# An antibody Fv against an excisionase

The target is an excisionase, a small protein of the kind that helps remove integrated DNA from a chromosome. The binding site comprises a helical stretch near its C-terminus and a neighbouring loop. All structures and binding effects described here come from computation rather than experiment.

Target sequence: MTEVEKTAQQEFDEIYITSSEIGQELGVCRATLVNARRRGLLPDPIIVNGAQIFIWKRDVVRPYLDAWRIMLQARRGELV

Starting Fv: VH: EVQLQESGPSLVKPSQTLSLTCSVTGDSITKNFWSWIRKFPGNKLEYMGYIAADGFTVYHPSLKSRISITRDTSKNQHYLQLSSVTTEDTATYYCANFFGDYWGEGTLVTVSA VL: DIVLTQSPATLSVTPGDSVSLSCRASQSVSNYLHWYQQKSHESPRLLIKYATTRVSGIPSRFSGSGSGTDFTLSINSVETEDFGMYFCQQLYSALLTFGGGTKLEIK

Computed backbone of the complex, before any changes:
């Protein structure tokens, strides 16, 4: 078994998720994600100063993403 | 800190509408997703539906024709209405947040002629 | 519908025993499975979220394992306050469902 020391980028990626990755996961565009945030479907993000990038801790946002994913399934008629 | 309390009648006659209130303290209902769950005699749990932070609702398909979940943000309350009840709707009704970490105490509703 | 089958229905043990409770899903739910405890006259209490993550404040004797279709809740050295009902719940599908429950009772 070979152990490889994690880079700082790998450690960041394991803990944090960006608005871009959320958009890809849920199949929603940036405008939909911004609107969902203003409507309370996501918690407040961590803002990176000067970069205009929103990030979240994965474990904090995950329940919100699950609720939103389920809501999107219901809207698209994907209920069994 | 966050507390939920169900209220409403404990006895409802068949064919009537069951109406329950969930009062929330310690958090704004516009910042969370809120669920209704019921427990039947025999310890079977059924997830009935939820209301999202923006007011959108999701219902269990078997209940969709009879269920309504609404809210009053000024009172920080959300409501369950279940129409056309039968004795099979006898259960303990809980309100909870969607995430499952806050639950009300539950209220037993008996449907009996 | 995703059916969650819990076994055994009843598990009779003496305090100090270690036990495992099973939850099997009719199709994969990935890690979207929660475990709840419900004691008599109490509301459900979330123990384990996402199959393996113990909720803050839950004693370390509780642990969860599994993914996909086969999940286990383990209690190492059962204490008298642990007796009651245990339920699994999936949140993979928009039609959220619970398992039928396992009653943990004193022998």
């Amino acid at each position: 078994m070979t152990e490889v020391e994690k880079t700082a980028q790998q450690e960041f990626d394991e803990i944090y998720i960006t608005s871009s990755e959320i958009g890809q996961e849920l199949g929603v565009c940036r405008a939909t994600l911004v609107n969902a945030r203003r409507r309370g479907l996501l918690p407040d993000p961590i803002i990176v100063n000067g970069a205009q990038i929103f990030i979240w801790k994965r474990d904090v946002v995950r329940p919100y993403l699950d609720a939103w994913r389920i809501m999107l399934q219901a809207r698209r008629g994907e209920l069994v | 800190e966050v507390q939920l309390q169900e209220s409403g009648p404990s006895l409802v006659k068949p064919s009537q509408t069951l109406s329950l209130t969930c009062s929330v303290t310690g958090d704004s209902i516009t910042k969370n997703f809120w669920s209704w769950i019921r427990k039947f005699p025999g310890n079977k749990l059924e997830y009935m539906g939820y209301i999202a932070a923006d007011g959108f609702t999701v219902y269990h398909p078997s209940l969709k024709s009879r269920i309504s979940i609404t809210r009053d943000t000024s009172k920080n309350q959300h409501y369950l209405q279940l129409s056309s009840v039968t004795t099979e709707d006898t259960a303990t009704y809980y309100c909870a947040n969607f995430f499952g970490d806050y639950w009300g105490e539950g209220t037993l509703v008996t449907v009996s002629a | 519908d995703i059916v969650l089958t819990q076994s055994p229905a009843t598990l009779s043990v003496t305090p100090g025993d270690s036990v495992s409770l099973s939850c099997r899903a009719s199709q994969s739910v990935s890690n979207y499975l929660h475990w709840y405890q419900q004691k008599s006259h109490e509301s459900p209490r979330l123990l384990i979220k996402y199959a393996t993550t113990r909720v803050s404040g839950i004693p370390s004797r509780f642990s969860g394992s599994g993914s996909g279709t086969d999940f286990t809740l383990s209690i190492n050295s059962v204490e008298t306050e642990d007796f009651g009902m245990y339920f699994c719940q999936q949140l993979y599908s928009a039609l959220l469902t619970f398992g039928g429950g396992t009653k943990l009772e004193i022998k």

Heavy- and light-chain residues carry the prefixes H: and L:, and are numbered sequentially along each chain. Unprefixed residues belong to the target. Each design is made from the best one so far, called the template.

## The light chain and the target helix

With the starting template as the baseline, H:F33V/L:N31S/L:Y32N lowers predicted affinity. In the template, H:Phe33 of CDR-H1 rests on Leu41 and Ala67, while in CDR-L1, L:Asn31 hydrogen-bonds to Arg62 and L:Tyr32 lies against Asp66. All three replacements are smaller and may fall short of these partners, but the design has no reliable pose to confirm this.

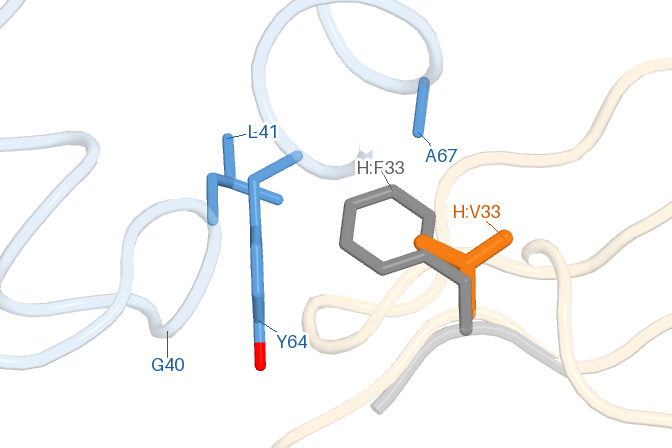
H:F33V laid onto the template's pose near Leu41 and Ala67, with the old side chain gray, the new one orange and target residues blue. Here and below, any dashes link polar atoms that lie close in one sampled model; the text goes by what most predictions agree on, which may be fewer bonds.

With L:Y50D/L:L91D, the Fv is expected to grip the target far worse. L:Tyr50 of CDR-L2 lies against Arg62 and hydrogen-bonds to Asp66, which L:Leu91 of CDR-L3 also touches. No dependable pose emerges, but two new carboxylates beside Asp66 would plausibly repel it.

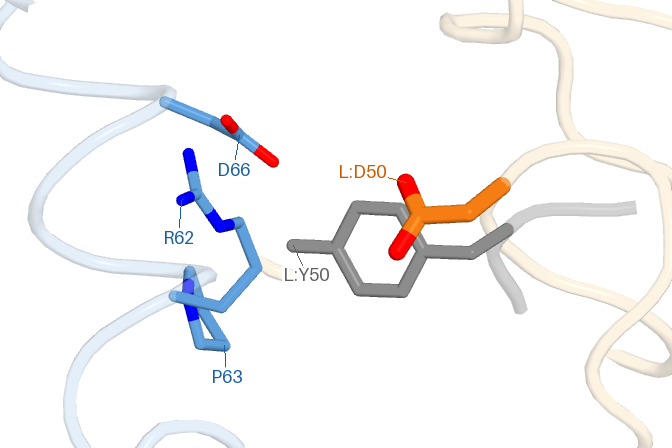
L:Y50D with Arg62, Pro63 and Asp66.

Benchmarked against the template, L:L91F/L:S93G/L:L95Y ranks higher for predicted binding. L:Phe91 keeps the leucine's contact with Asp66 and its backbone hydrogen bond to Arg69. Position L:93 only grazes Ile70 and Gln73, and L:95 has no steady partner, before or after. The larger ring may fill the interface better, but these contacts do not explain the gain. This design becomes the template.

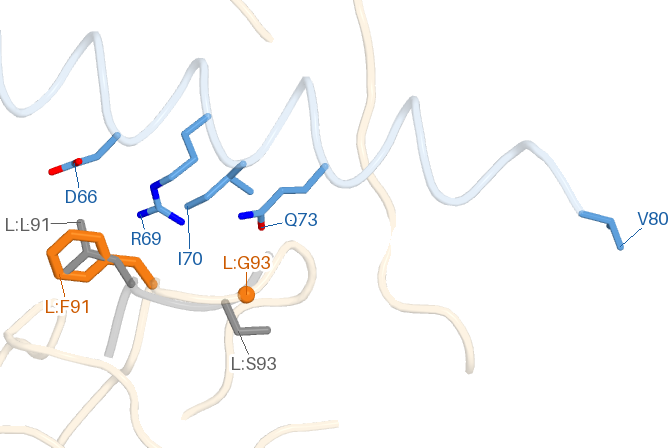
L:L91F/L:S93G with Asp66, Arg69, Ile70 and Gln73.

Modelled engagement of the target by H:A52H/L:Y92D wanes. In CDR-H2, H:His52 reaches Ala67 and Met71, whereas the alanine only brushes Leu41 and Met71. L:Asp92 retains the backbone hydrogen bond to Arg69 but gains no salt bridge. The cause is unclear, though either substitution could bury a polar group without a partner.

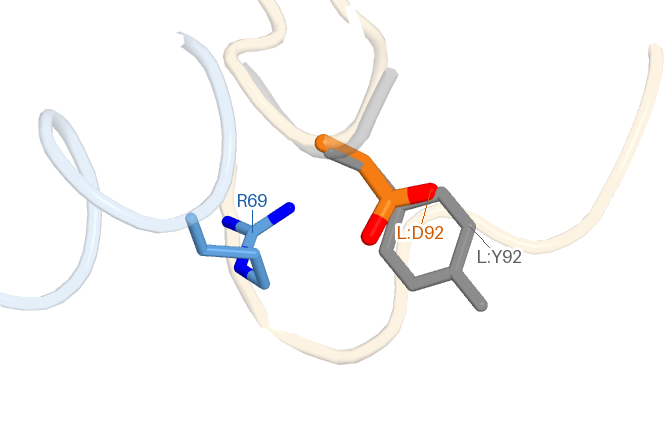
L:Y92D beside Arg69.

Relative to the template, H:F99Y/L:F91L/L:A94Q lowers computed affinity. H:Tyr99 of CDR-H3 still covers Pro63 and Tyr64, and the restored L:Leu91 keeps its partners. L:Gln94 touches Gln73 and Ala74 but lacks the alanine's backbone hydrogen bond to Gln73. Elsewhere, L:Tyr32 loses Arg69 and H:Tyr50 gains a bond to the Ala67 backbone. The result is compatible with a preference for L:Phe91, without isolating it.

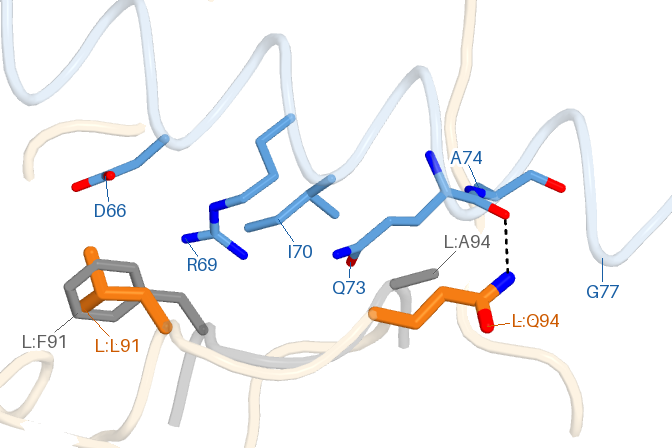
L:A94Q/L:F91L with Asp66, Arg69, Gln73 and Ala74.

With L:G93S/L:A94S, the Fv has about the same predicted grip. L:Ser93 remains peripheral, while L:Ser94 preserves the alanine's contacts and adds one with Ile70. This edge of CDR-L3 seems to accept small side chains, and glycine at L:93 appears dispensable. The template is retained.

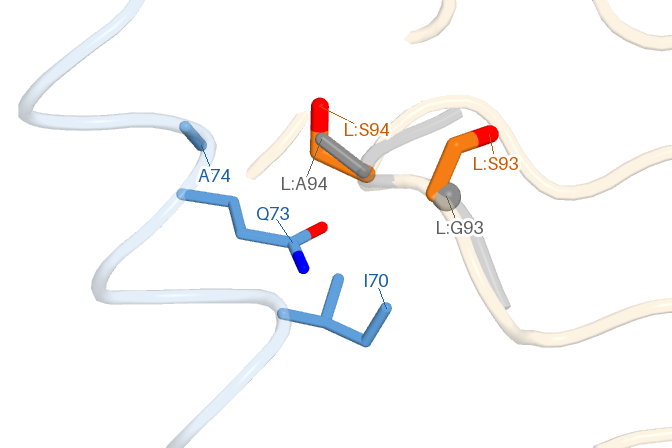
L:A94S/L:G93S with Ile70, Gln73 and Ala74.

## The aromatic residues around Ala67 and Asp66

Against the template, H:F33K/H:F56I ranks far lower for computed binding. H:Lys33 hydrogen-bonds to the Ala67 backbone but gives up the ring's contact with Leu41. In CDR-H2, H:Ile56 only skims Met71 and Arg75, on which phenylalanine sits. H:Tyr50 also loses Ile70, although L:Tyr95 reaches Ala74. A new hydrogen bond probably cannot repay the lost nonpolar packing and the cost of burying a charge.

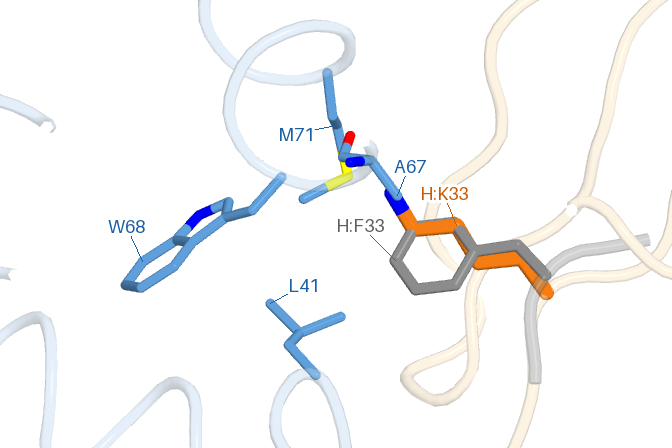
H:F33K among Leu41, Ala67, Trp68 and Met71.

Predicted engagement by H:Y50R/H:F98W/L:Y92R weakens. H:Arg50 of CDR-H2 keeps the tyrosine's contact with Ile70 but not its bond to the Met71 backbone. H:Trp98 of CDR-H3 extends beyond Ala67 and Ile70 to Pro63 and Asp66, yet H:Phe99 loses Tyr64 and L:Leu96 loses Ile70, which suggests crowding. L:Arg92 holds its backbone bond while bringing positive charge close to Arg69, a likely further penalty.

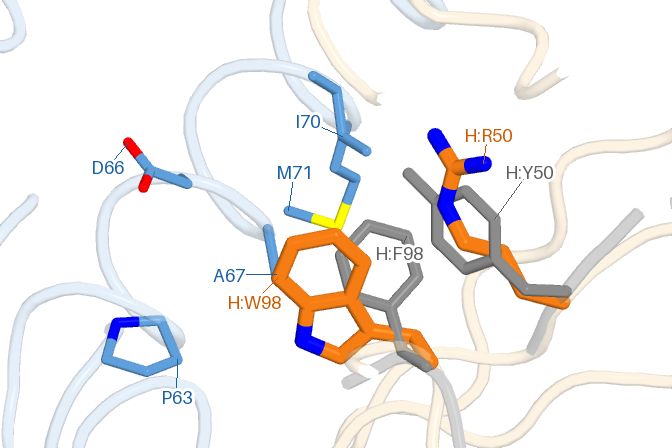
H:F98W/H:Y50R with Pro63, Asp66, Ala67, Ile70 and Met71.

With the template as the baseline, L:Y32I/L:Y50F/L:F91L greatly lowers expected affinity. All three template rings touch Asp66. The substitutions remove two of them, along with the L:Tyr50 hydroxyl that can hydrogen-bond to the carboxylate. No pose is trustworthy, so the inference is tentative: Asp66 may need a polar partner within its aromatic surroundings.

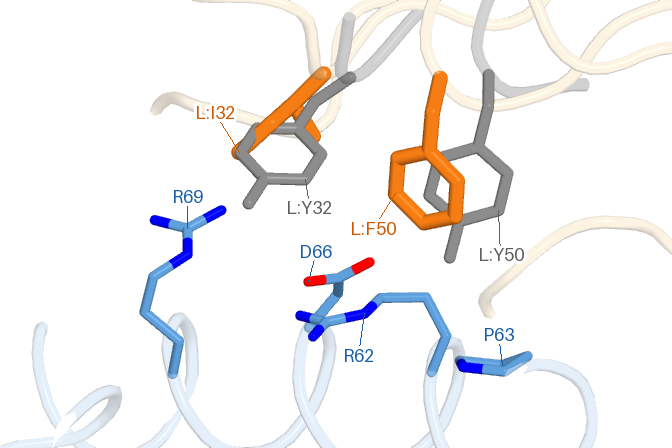
L:Y50F/L:Y32I with Arg62, Asp66 and Arg69.

With H:F33D/L:Y50D/L:L96Y, the modelled grip is much worse. The template uses these positions to cover Leu41 and Ala67, Arg62 and Asp66, and Ile70, respectively. The design cannot be placed with confidence. One aspartate would face nonpolar surface and the other a like charge, while tyrosine may be too bulky for the leucine's place in CDR-L3.

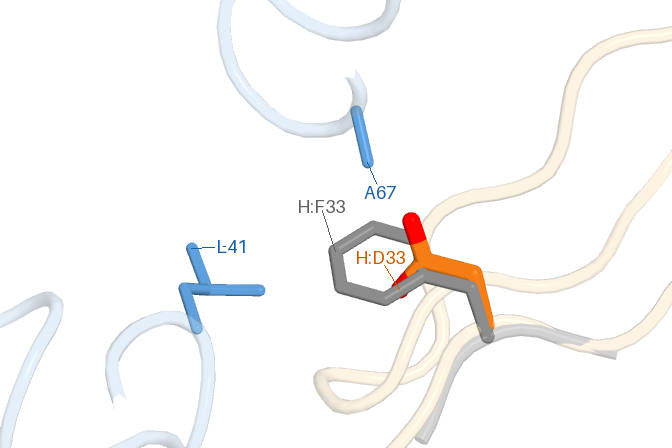
H:F33D laid onto the template's pose beside Leu41 and Ala67.

## The heavy chain between helix and loop

Compared with the template, H:T30Y/H:F98H ranks lower for predicted binding. Position H:30 of CDR-H1 stays marginal, brushing Tyr64 instead of Gly40. H:His98 keeps Ala67 but loses Ile70. New hydrogen bonds from H:Ile29 to Tyr64 and from H:Asn32 to Gly40 do not rescue the design, perhaps because the smaller, more polar ring covers the helix poorly.

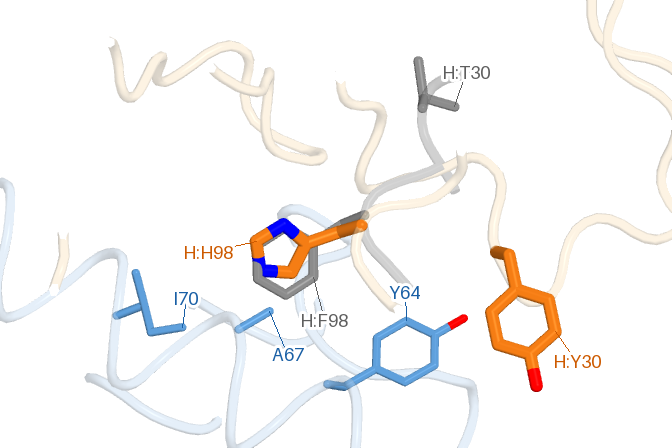
H:F98H/H:T30Y with Tyr64, Ala67 and Ile70.

Computed engagement by H:D54G/L:F91P/L:Y92D falls sharply. Glycine removes the CDR-H2 salt bridge to Arg39 and the side chain that touches Leu41. Proline removes the ring against Asp66 and may distort the backbone through which L:91 and L:92 bond to Arg69. Without a credible pose, these effects remain conjectural.

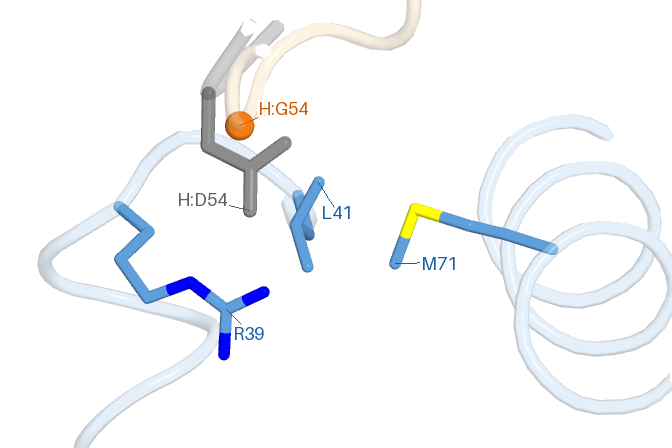
H:D54G laid onto the template's pose near Arg39, Leu41 and Met71.

Relative to the template, H:Y50N/H:F56L/H:F98H greatly reduces predicted affinity. H:Asn50 has no lasting contact, where tyrosine reaches Ile70 and Met71. H:Leu56 keeps Arg75 but loses Met71, and both H:His98 and the unchanged L:Leu96 lose Ile70. Uncovering these two hydrophobic target residues is the likely cost.

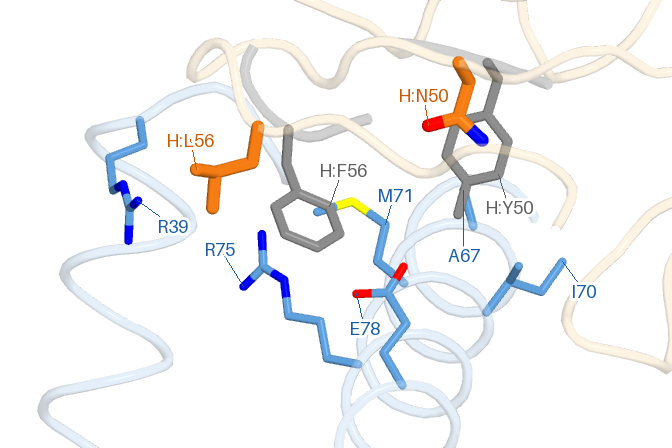
H:F56L/H:Y50N with Ile70, Met71 and Arg75.

With H:K31L/H:N32G, the Fv is predicted to grip the target better. In CDR-H1, H:Leu31 settles on Pro43 and Tyr64, whereas lysine scarcely reaches Tyr64. H:Gly32 forms a backbone-to-backbone hydrogen bond with Gly40, where asparagine has no steady partner. Leucine suits this nonpolar patch and glycine may allow a closer approach, though their contributions cannot be separated. Although H:Tyr50 loses Ile70, this design becomes the template.

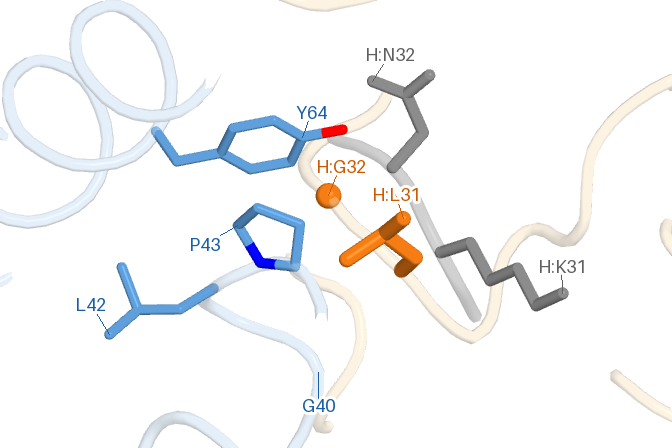
H:K31L/H:N32G with Gly40, Pro43 and Tyr64.

Benchmarked against the template, H:L31R/H:A53N/H:F99H ranks far lower for modelled binding. H:Arg31 loses Pro43 and only grazes Tyr64, and H:His99 keeps Pro63 but loses Tyr64 and Ala67. In CDR-H2, H:Asn53 adds Leu41 to the alanine's contact with Gly40 and bonds to the backbone of Arg39 and Gly40. H:Asp54 also gains a salt bridge to Arg75. These gains apparently cannot offset the lost packing around Tyr64.

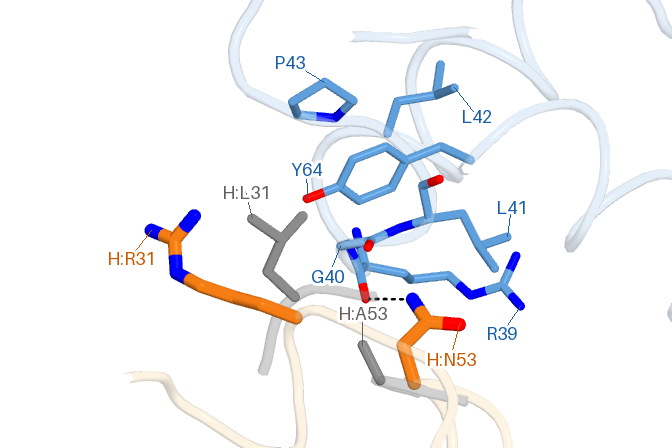
H:A53N/H:L31R with Arg39, Gly40, Leu41, Pro43 and Tyr64.

## The interface as a whole

The best design combines H:K31L/H:N32G with L:L91F/L:S93G/L:L95Y. It ranks far above the starting Fv for predicted binding, and its modelled interface is of moderate confidence.

Final Fv: VH: EVQLQESGPSLVKPSQTLSLTCSVTGDSITLGFWSWIRKFPGNKLEYMGYIAADGFTVYHPSLKSRISITRDTSKNQHYLQLSSVTTEDTATYYCANFFGDYWGEGTLVTVSA VL: DIVLTQSPATLSVTPGDSVSLSCRASQSVSNYLHWYQQKSHESPRLLIKYATTRVSGIPSRFSGSGSGTDFTLSINSVETEDFGMYFCQQFYGAYLTFGGGTKLEIK

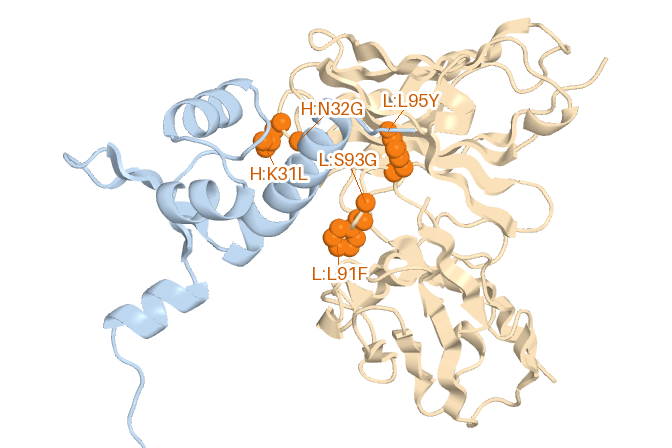
The final complex, with the target pale blue, the Fv pale orange and side chains that differ from the start as orange spheres.

Because substitutions are tested in groups, single-position preferences are inferences. The predictions favor nonpolar coverage by the heavy chain: leucine at H:31 on Pro43 and Tyr64, and phenylalanines at H:33, H:56, H:98 and H:99 across Leu41, Pro63, Tyr64, Ala67, Ile70 and Met71. Along the target loop, they favor glycine at H:32 beside Gly40 and aspartate at H:54 paired with Arg39.

In the light chain, they favor L:Tyr32, L:Tyr50 and L:Phe91 around Asp66, with L:Tyr50 supplying a hydrogen bond. The CDR-L3 backbone holds Arg69, L:Leu96 covers Ile70, and small residues suffice at L:93 and L:94.

The changes to avoid, by these predictions, are acidic groups beside Asp66, basic groups beside Arg69, and smaller or more polar replacements for the central rings. Extra hydrogen bonds are not expected to help when they come at the cost of that packing.